The target is a C4-type zinc ribbon domain-containing protein from Candidatus Glassbacteria, possibly one domain of a longer chain. The site is a mostly helical surface near its N-terminus, and the binder is a 125-residue nanobody, numbered sequentially along its chain. All structures and outcomes here are computed, with no experimental check.

Target sequence: MHESQLRLLMFLQDLLFLQKEMQDFQVVEKYEEMGFPLDRKEKIEEAIREVTEQLDRDLYHRFQQLAKKYDRPMAPVKKGVCYGCFVAAPTGSKLITQHKDIIEFCNHCGRILYRTD

Starting nanobody: DVQLVESGGGLVQPGGSLRLSCAASGRLVKLVMMGWFRQAPGKAREFVVAINFLDNTRDAVSLEGRFTISRDNAKNTVYLQINSLRPEDTAVYYCASSLILGLSLSGLEGDYGYWGQGTLVTVSS

Co-folded model of the target and the binder:
């Protein structure tokens, strides 16, 4: 059973955010001062690797390019509006993954769209 | 999607121990919050114990530490160790999984999106 490509991207975005948060000097310093096991960083890195291994290669590459431009490569669509750039009617390009997932992109900002309704 | 299948239930004596298993489909099981809930006949389903993706755990205080969750990522399996069994532990035990990255340790049913069908544990009186 294949994991949904959109679900994998949601996990990846969250893991990358957590990874950046763990590079925050206050967060890392506090954990190290309290003797927190260093394997937490390794667990995050392993999780990122495991998620990326399951992603369609073209989709993962596209996500990485977006991550260079935006802190949030994914955006919700609510009532026909992309909440990454706030442009209405983000009709546009689609990518069909090797697992037959249909991934939609905002035609204005290029972010990967997901629904929260 | 994720499928969860519990096993290991059965009839046990008071004071005994039992280990339940929850086999999960998919490679993301180690990244989610996993929880055990139980439902005694005629009662609401209640929280037992949870484990998050960093292997932190939380149990229901009323259960006095008799329930321990663990995870074997190589087998995509989560376990519930039940010690010092009592007749009031008789219930159907359910395994549950979050839909999102498992950073929390929630006892709320609404934070779990995937559920198994349950396994019955009967503690003889």
């Amino acid at each position: 059973m294949h994991e949904s490509q959109l679900r994998l991207l949601m996990f990846l975005q969250d893991l990358l955010f957590l990874q950046k948060e763990m590079q925050d000097f206050q967060v890392v310093e506090k954990y190290e001062e309290m003797g927190f096991p260093l394997d937490r960083k390794e667990k995050i890195e392993e999780a990122i690797r495991e998620v990326t291994e399951q992603l369609d290669r073209d989709l993962y590459h596209r996500f990485q390019q977006l991550a260079k431009k935006y802190d949030r490569p994914m955006a919700p669509v609510k009532k026909g509006v992309c909440y990454g750039c706030f442009v209405a009617a983000p009709t546009g390009s689609k990518l069909i993954t090797q697992h037959k997932d249909i991934i939609e992109f905002c035609n204005h900002c290029g972010r990967i769209l997901y629904r929260t309704d | 999607d994720v499928q969860l299948v519990e096993s290991g239930g059965g009839l046990v004596q008071p004071g005994g121990s039992l280990r339940l298993s929850c086999a999960a489909s998919g490679r993301l099981v180690k990244l989610v919050m996993m929880g055990w809930f139980r439902q005694a006949p005629g009662k609401a389903r209640e929280f037992v114990v949870a484990i998050n993706f960093l292997d932190n755990t939380r149990d229901a205080v009323s259960l006095e530490g008799r329930f321990t969750i663990s995870r074997d990522n190589a087998k995509n399996t989560v376990y519930l160790q039940i010690n010092s069994l009592r007749p009031e532990d008789t219930a159907v035990y359910y395994c549950a999984s979050s839909l999102i990255l498992g950073l929390s340790l929630s006892g709320l049913e609404g934070d779990y999106g995937y559920w198994g069908q349950g396994t019955l544990v009967t503690v003889s009186s």

On the target, the hydrophobic L8, F11, L15, I44 and A47 lie among charged residues such as E3, R7, R40, K43, E46 and E50. The nanobody meets this surface with its three binding loops, CDR1, CDR2 and CDR3. Each variant is built from and compared with the template, the best design so far.

## Variant 1: L28Q and L99Y

Combining L28Q in CDR1 with L99Y in CDR3 is predicted to be very damaging. In the template, L28 rests against the target's E3, L8 and F11, while L99 makes a backbone hydrogen bond to the target's R7. The variant has no reliable pose. Glutamine may be too polar for that patch, but the bulky tyrosine could also be responsible.

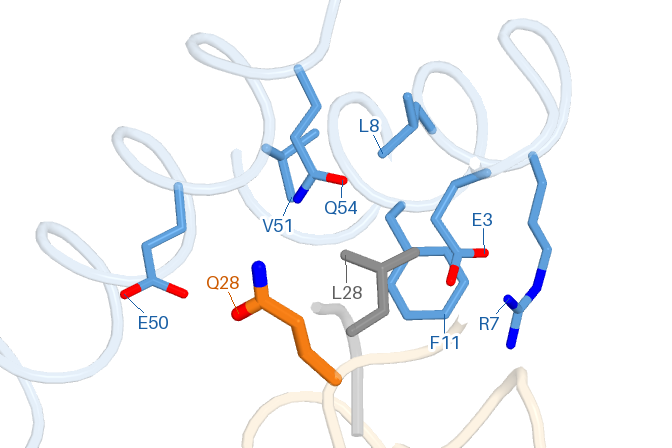
L28Q laid onto the template's pose, with the old side chain gray, the new one orange and target residues, including E3, L8 and F11, blue. Only one of the repeated predictions is pictured each time, with dashes for its possible hydrogen bonds; the discussion ignores those that don't recur across predictions.

## Variant 2: K30R and I100W

K30R in CDR1 and I100W in CDR3 are predicted to be tolerated, ranking about level with the template, which stays. K30 forms salt bridges with the target's E46 and E50. Arginine keeps the E50 bridge and lies against E46 and A47. I100 only grazes the target's F11, whereas tryptophan reaches M10. The binder's F53 also gains the target's I44 and A47, yet the extra contact brings no net benefit.

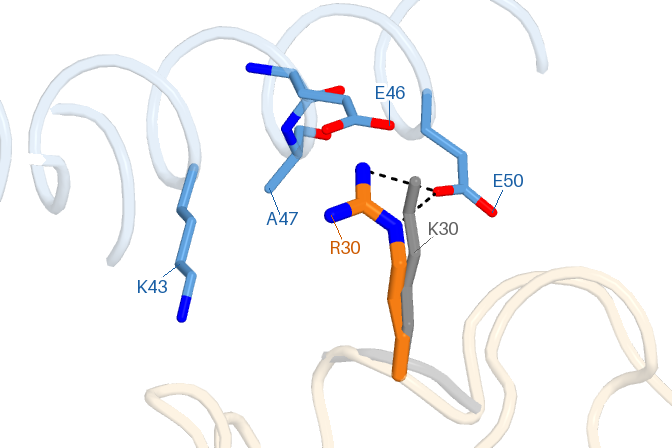
K30R beside the target's K43, E46, A47 and E50.

## Variant 3: V32I and D55Y

With V32I in CDR1 and D55Y in CDR2, the design ranks worse. V32 touches the target's F11, but isoleucine finds no steady partner. D55 pairs with the target's K43, and neutral tyrosine can only lean against that lysine. The binder's K30 also loses its bridge to the target's E46. These losses seem to outweigh new contacts from the binder's F53 and L103 to the target's A47 and L18, respectively.

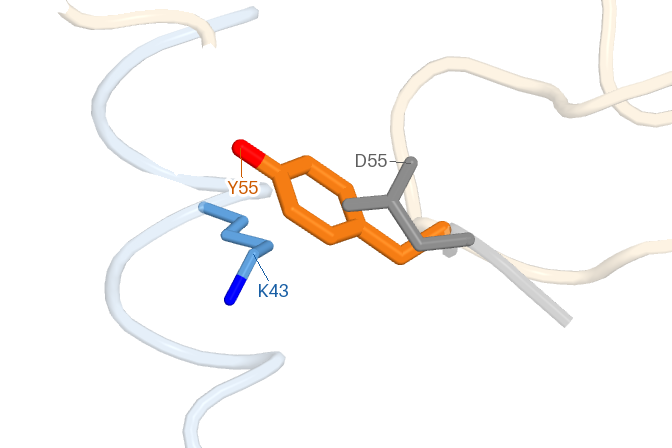
D55Y next to the target's K43.

## Variant 4: L28Q and V32I

The CDR1 edits L28Q and V32I rank far worse together. Both original residues touch the target's F11, and without them no dependable pose emerges. L28Q has now fared badly with different partners, which suggests a need for a nonpolar side chain there, although V32I is also suspect.

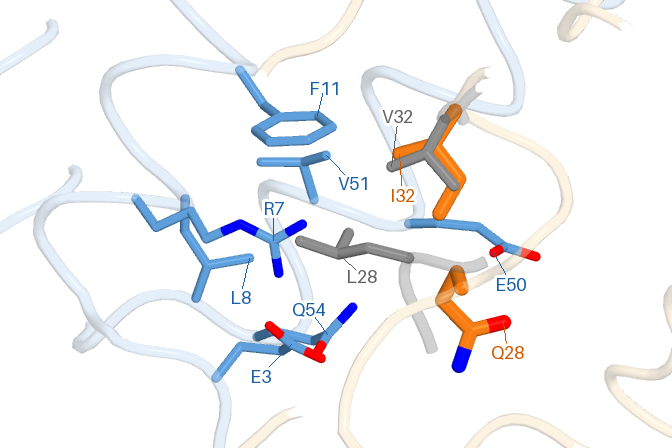
L28Q and V32I laid onto the template's pose, near target residues including E3, L8 and F11.

## Variant 5: R27K and F53Y

R27K in CDR1 plus F53Y in CDR2 is predicted to be severely damaging. In the template, R27 lies along the target's Q54 and F53 sits against its L15, but the variant cannot be placed with confidence. Tyrosine may bring a hydroxyl into greasy surroundings, or lysine may lack arginine's reach. Either conservative edit could be the cause.

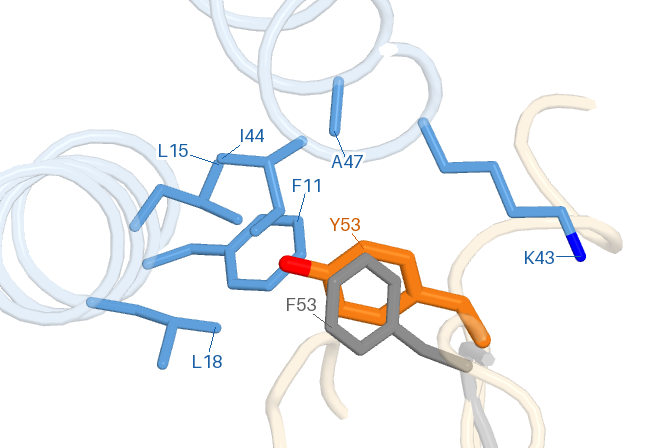
F53Y among the target's F11, L15, L18, K43, I44 and A47.

## Variant 6: L28F and F53W

Making L28F and F53W together gives a design that ranks far worse. The smaller originals cover the target's E3, L8, F11 and L15, and the variant has no convincing pose. Both replacements are hydrophobic, so size or shape is the likelier problem, at one position or both.

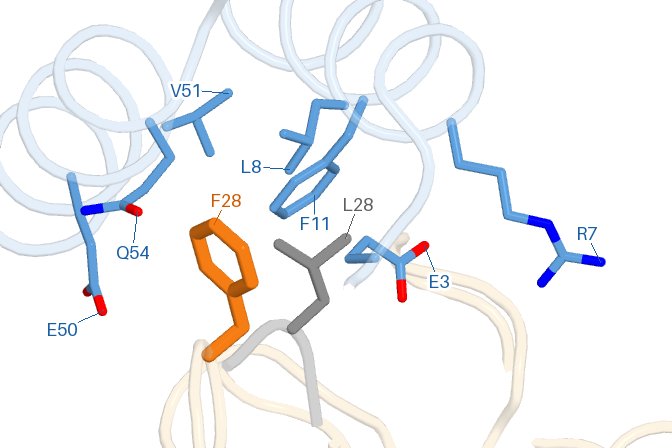
L28F near target residues including E3, L8, F11 and V51.

## Variant 7: L28A and K30Y

The prediction for L28A with K30Y is also very damaging, and the binder's placement is uncertain. Alanine removes most of the side chain that meets the target's E3, L8 and F11. Tyrosine removes the charge that pairs with its E46 and E50. Either loss could plausibly unseat CDR1.

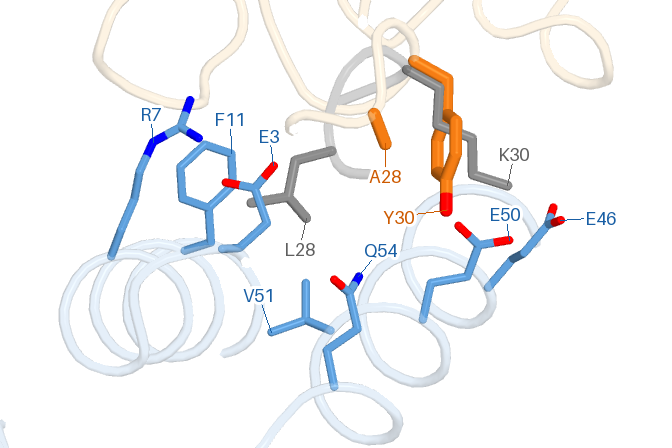
L28A and K30Y laid onto the template's pose, near target residues including F11, E46 and E50.

## Variant 8: I100F and G102R

I100F and G102R, both in CDR3, are predicted to be advantageous, and this variant becomes the template. Phenylalanine reaches the target's M10, where isoleucine merely brushed F11. Position 102 has no steady contact before or after.

The binder's F53 gains the target's K43, I44 and A47, while K30 loses its bridge to the target's E46 and L31 leaves A47. Better hydrophobic packing may help, but variant 2 made similar contacts without improving, so a role for R102 remains possible.

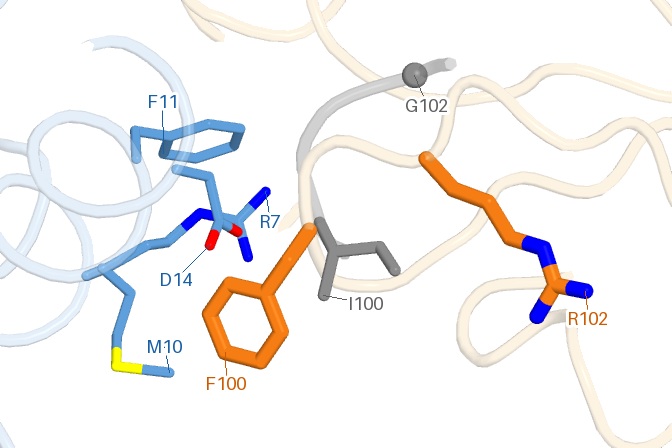
I100F and G102R with the target's R7, M10, F11 and D14.

## Variant 9: G26S and L28V

The CDR1 pair G26S and L28V is predicted to be tolerated, ranking about the same, and is not carried forward. G26 hardly meets the target's E3, but serine hydrogen bonds to it. Valine keeps leucine's contacts with the target's E3 and F11 while giving up L8 and V51. A smaller branched hydrophobe may suffice at 28, or the new hydrogen bond may offset its cost.

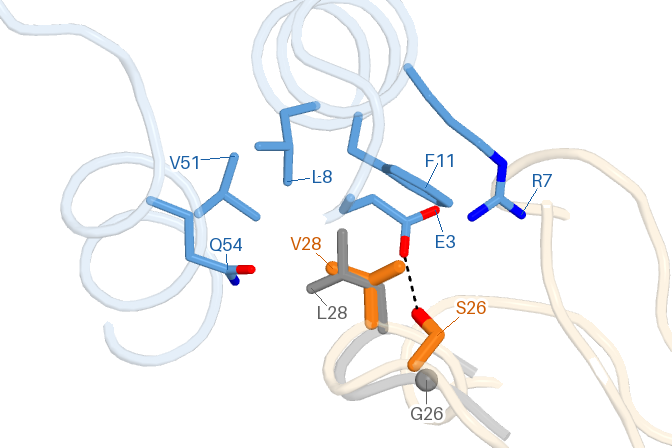
G26S and L28V near target residues including E3, L8, F11 and V51.

## Variant 10: L31Y and L101I

L31Y in CDR1 with L101I in CDR3 ranks far worse. Both leucines rest on the target's F11, with L101 also reaching L15, and the variant finds no trustworthy pose. Tyrosine adds bulk and isoleucine branches closer to the backbone, so either might spoil a close fit around F11.

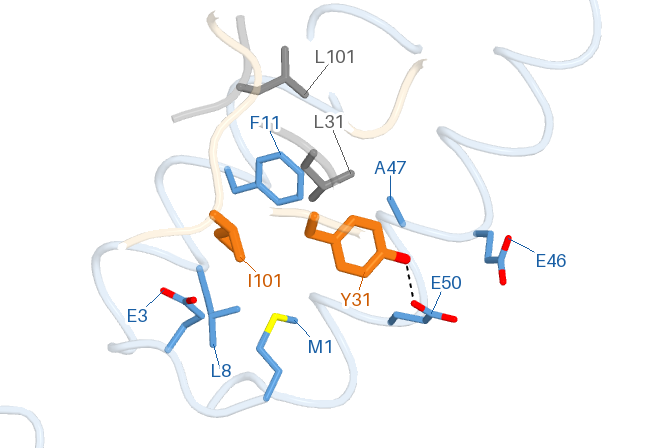
L31Y and L101I near target residues including L8, F11 and A47.

## Variant 11: G26K and L101V

G26K together with L101V is predicted to be highly damaging. Lysine makes no lasting contact, even though the glycine it replaces skims the target's acidic E3. Valine retains the target's F11 but no longer reaches L15. The shorter side chain may matter, as may the loss of glycine's flexibility.

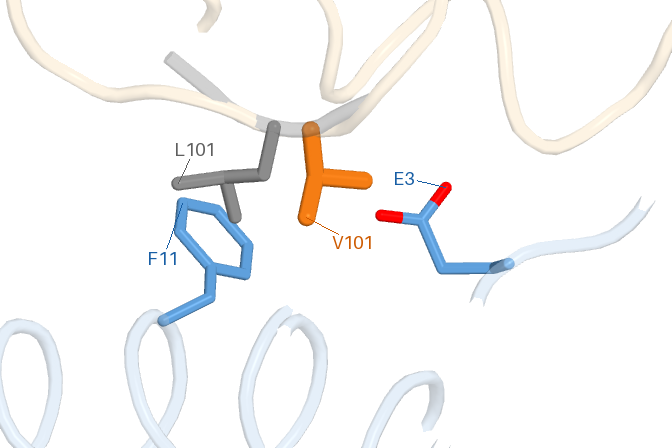
L101V with the target's E3 and F11, the old binder laid onto the new pose.

## Variant 12: M33I and N56D

M33I in CDR1 and N56D in CDR2 rank better and are carried forward into the template. Position 33 has no steady target contact with either residue. N56 only just reaches the target's R40, whereas aspartate forms a salt bridge with it. That charge pairing is a plausible source of the gain, though M33I could act indirectly.

The pose also shifts. The binder's L28 leaves the target's E3, L8 and F11, so those contacts appear dispensable in this arrangement. The binder's R27 now hydrogen bonds to the target's Q54, L31 regains A47, and V2 meets M1.

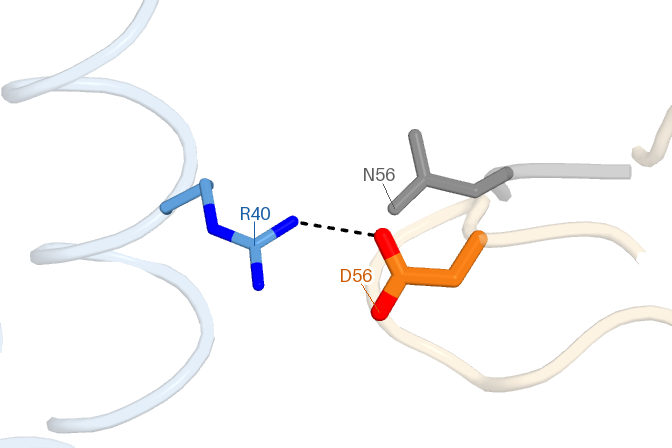
N56D beside the target's R40.

## Variant 13: M34I and S98P

Adding M34I in CDR1 and S98P in CDR3 is predicted to be advantageous, making this the new template. S98 grazes the target's M1, but neither new residue holds a steady contact. The binder's R27 gains the target's H2, while V2 and V32 lose the target's M1 and K30 loses its bridge to E50.

These contacts do not explain the improvement. Proline may stiffen CDR3, or isoleucine may alter packing inside the nanobody.

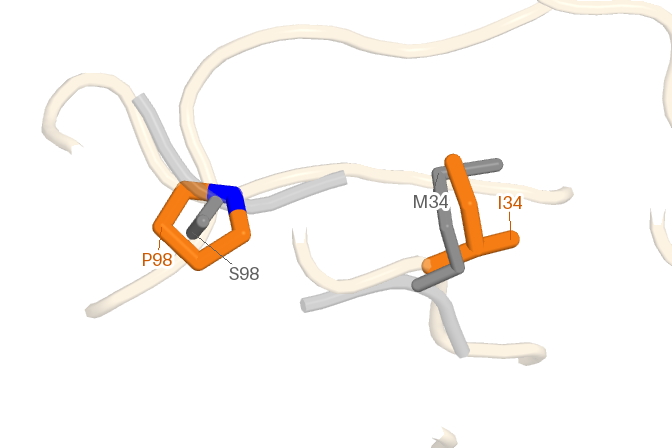
M34I and S98P, with no target residue close enough to be drawn.

## Variant 14: L31Y and L101W

The design carrying L31Y and L101W ranks far worse. Tyrosine keeps the target's F11 and hydrogen bonds to Q54, but loses A47. Tryptophan still touches the target's E3 and F11, yet lacks the backbone hydrogen bond that L101 now makes to E3.

The pose moves, pulling the binder's R27 from the target's H2 and Q54, and L28 from Q54, although K30 regains its bridge to E50. The larger rings probably fit poorly around F11.

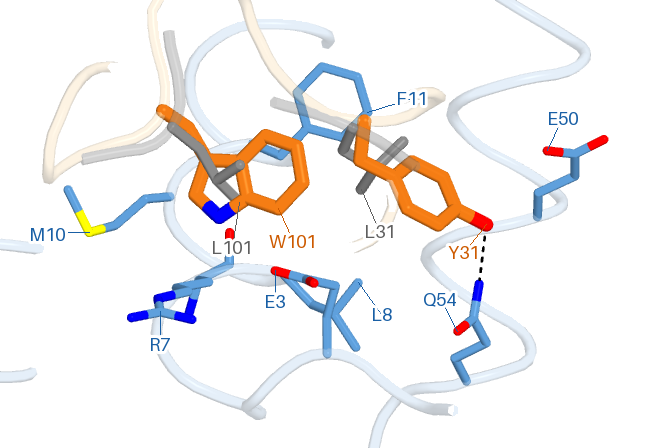
L31Y and L101W near target residues including E3, F11 and Q54, the old binder laid onto the new pose.

## Variant 15: L31F and F100L

L31F paired with F100L is predicted to be very damaging. Phenylalanine at 31 keeps the target's F11 and A47 and adds E50 and V51. Meanwhile F100, which in this template lies against the target's E3 and R7, becomes a leucine that scarcely reaches M10.

The binder's K30 recovers the target's E50, but R27 loses H2 and Q54, and L101 loses its hydrogen bond to E3. As in variant 14, a ring at 31 may displace its neighbors, though F100L could share the blame.

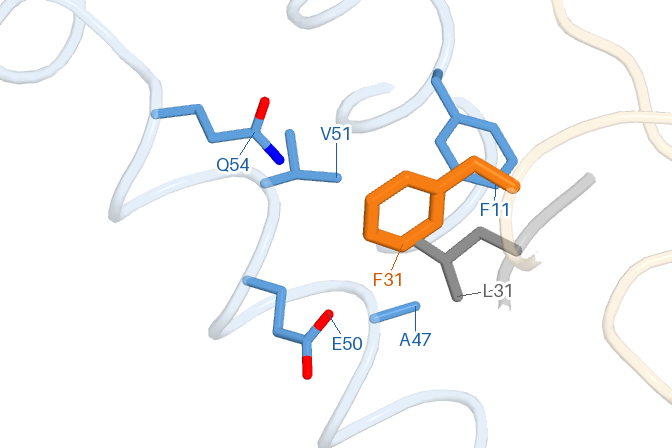
L31F among the target's F11, A47, E50, V51 and Q54.

## Variant 16: D55Y and L101E

D55Y and L101E together rank worse. Tyrosine again trades the salt bridge with the target's K43 for simple contact. Glutamate at 101 still touches the target's F11 but loses both the packing and the hydrogen bond with E3, perhaps because the like charges repel.

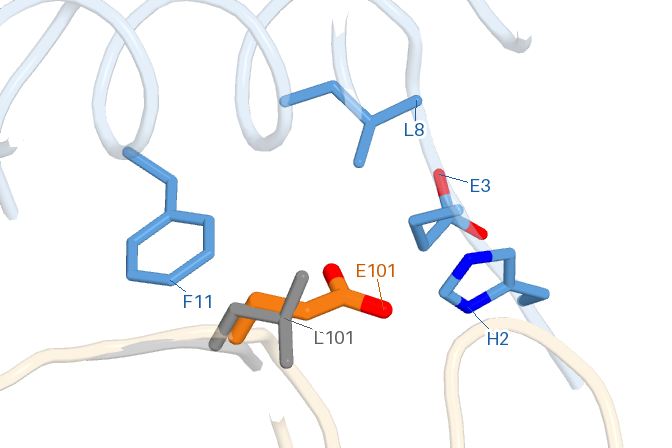
L101E near the target's H2, E3, L8 and F11.

## Variant 17: L54V and F100L

L54V in CDR2 with F100L is predicted to be damaging. Valine preserves the contact and backbone hydrogen bond with the target's R40, but falls short of K43 and I44. Leucine at 100 keeps the target's R7 and loses E3, as does the binder's L101. Both smaller side chains seem to leave useful surface uncovered.

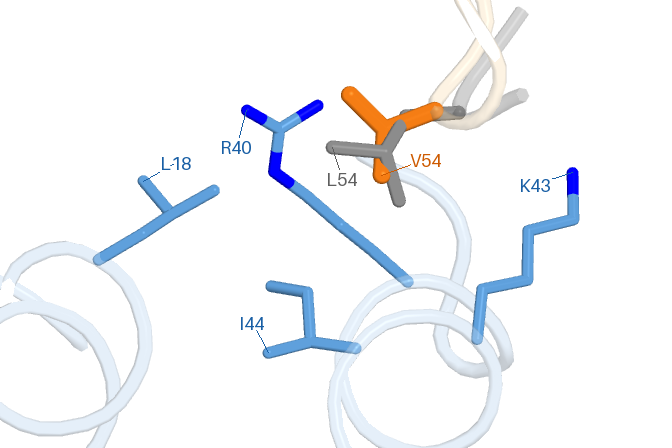
L54V beside the target's L18, R40, K43 and I44.

## What this target wants

The best design is variant 13, carrying M33I, M34I, N56D, S98P, I100F and G102R. It ranks far better than the start, and its predicted interface is moderately confident.

Final nanobody: DVQLVESGGGLVQPGGSLRLSCAASGRLVKLVIIGWFRQAPGKAREFVVAINFLDDTRDAVSLEGRFTISRDNAKNTVYLQINSLRPEDTAVYYCASPLFLRLSLSGLEGDYGYWGQGTLVTVSS

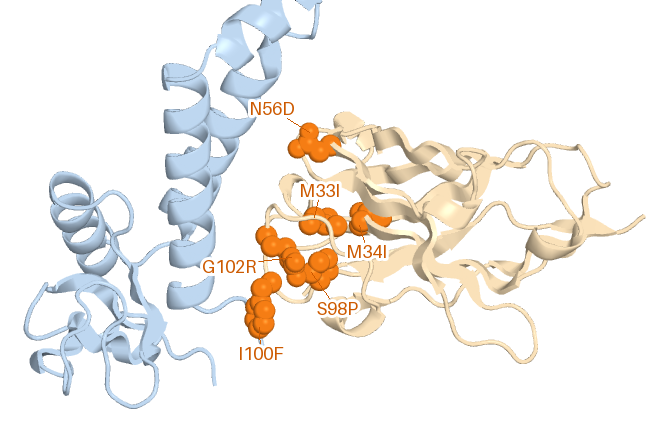
The whole final complex, with the target pale blue, the binder pale orange and side chains that differ from the start as orange spheres.

Because edits came in pairs, preferences at single positions are inferences. The predictions favor leucines around the target's F11, supplied by the binder's L31, L101 and L103, with L101 also hydrogen bonding to the target's E3. Phenylalanine suits position 53, against the target's L15, K43 and A47, and position 100, against its E3 and R7.

At the target's basic R40 and K43, the predictions favor aspartates at 56 and 55, with L54 spanning both and reaching I44. The binder's framework R71 remains near K43, a possible repulsion. At the other edge, the binder's R27 hydrogen bonds to the target's H2 and Q54, and L28 lies against E50 and Q54. The salt bridges from the binder's K30 appear optional.

The edits to avoid are those found in poorly ranked variants: aromatic rings at 31, replacements for L101 or F53, tyrosine at 55, smaller residues at 54 or leucine at 100, and glutamine, alanine or phenylalanine at 28. Overall, the predictions favor closely fitting hydrophobes around the target's F11 and negative charge facing its R40 and K43.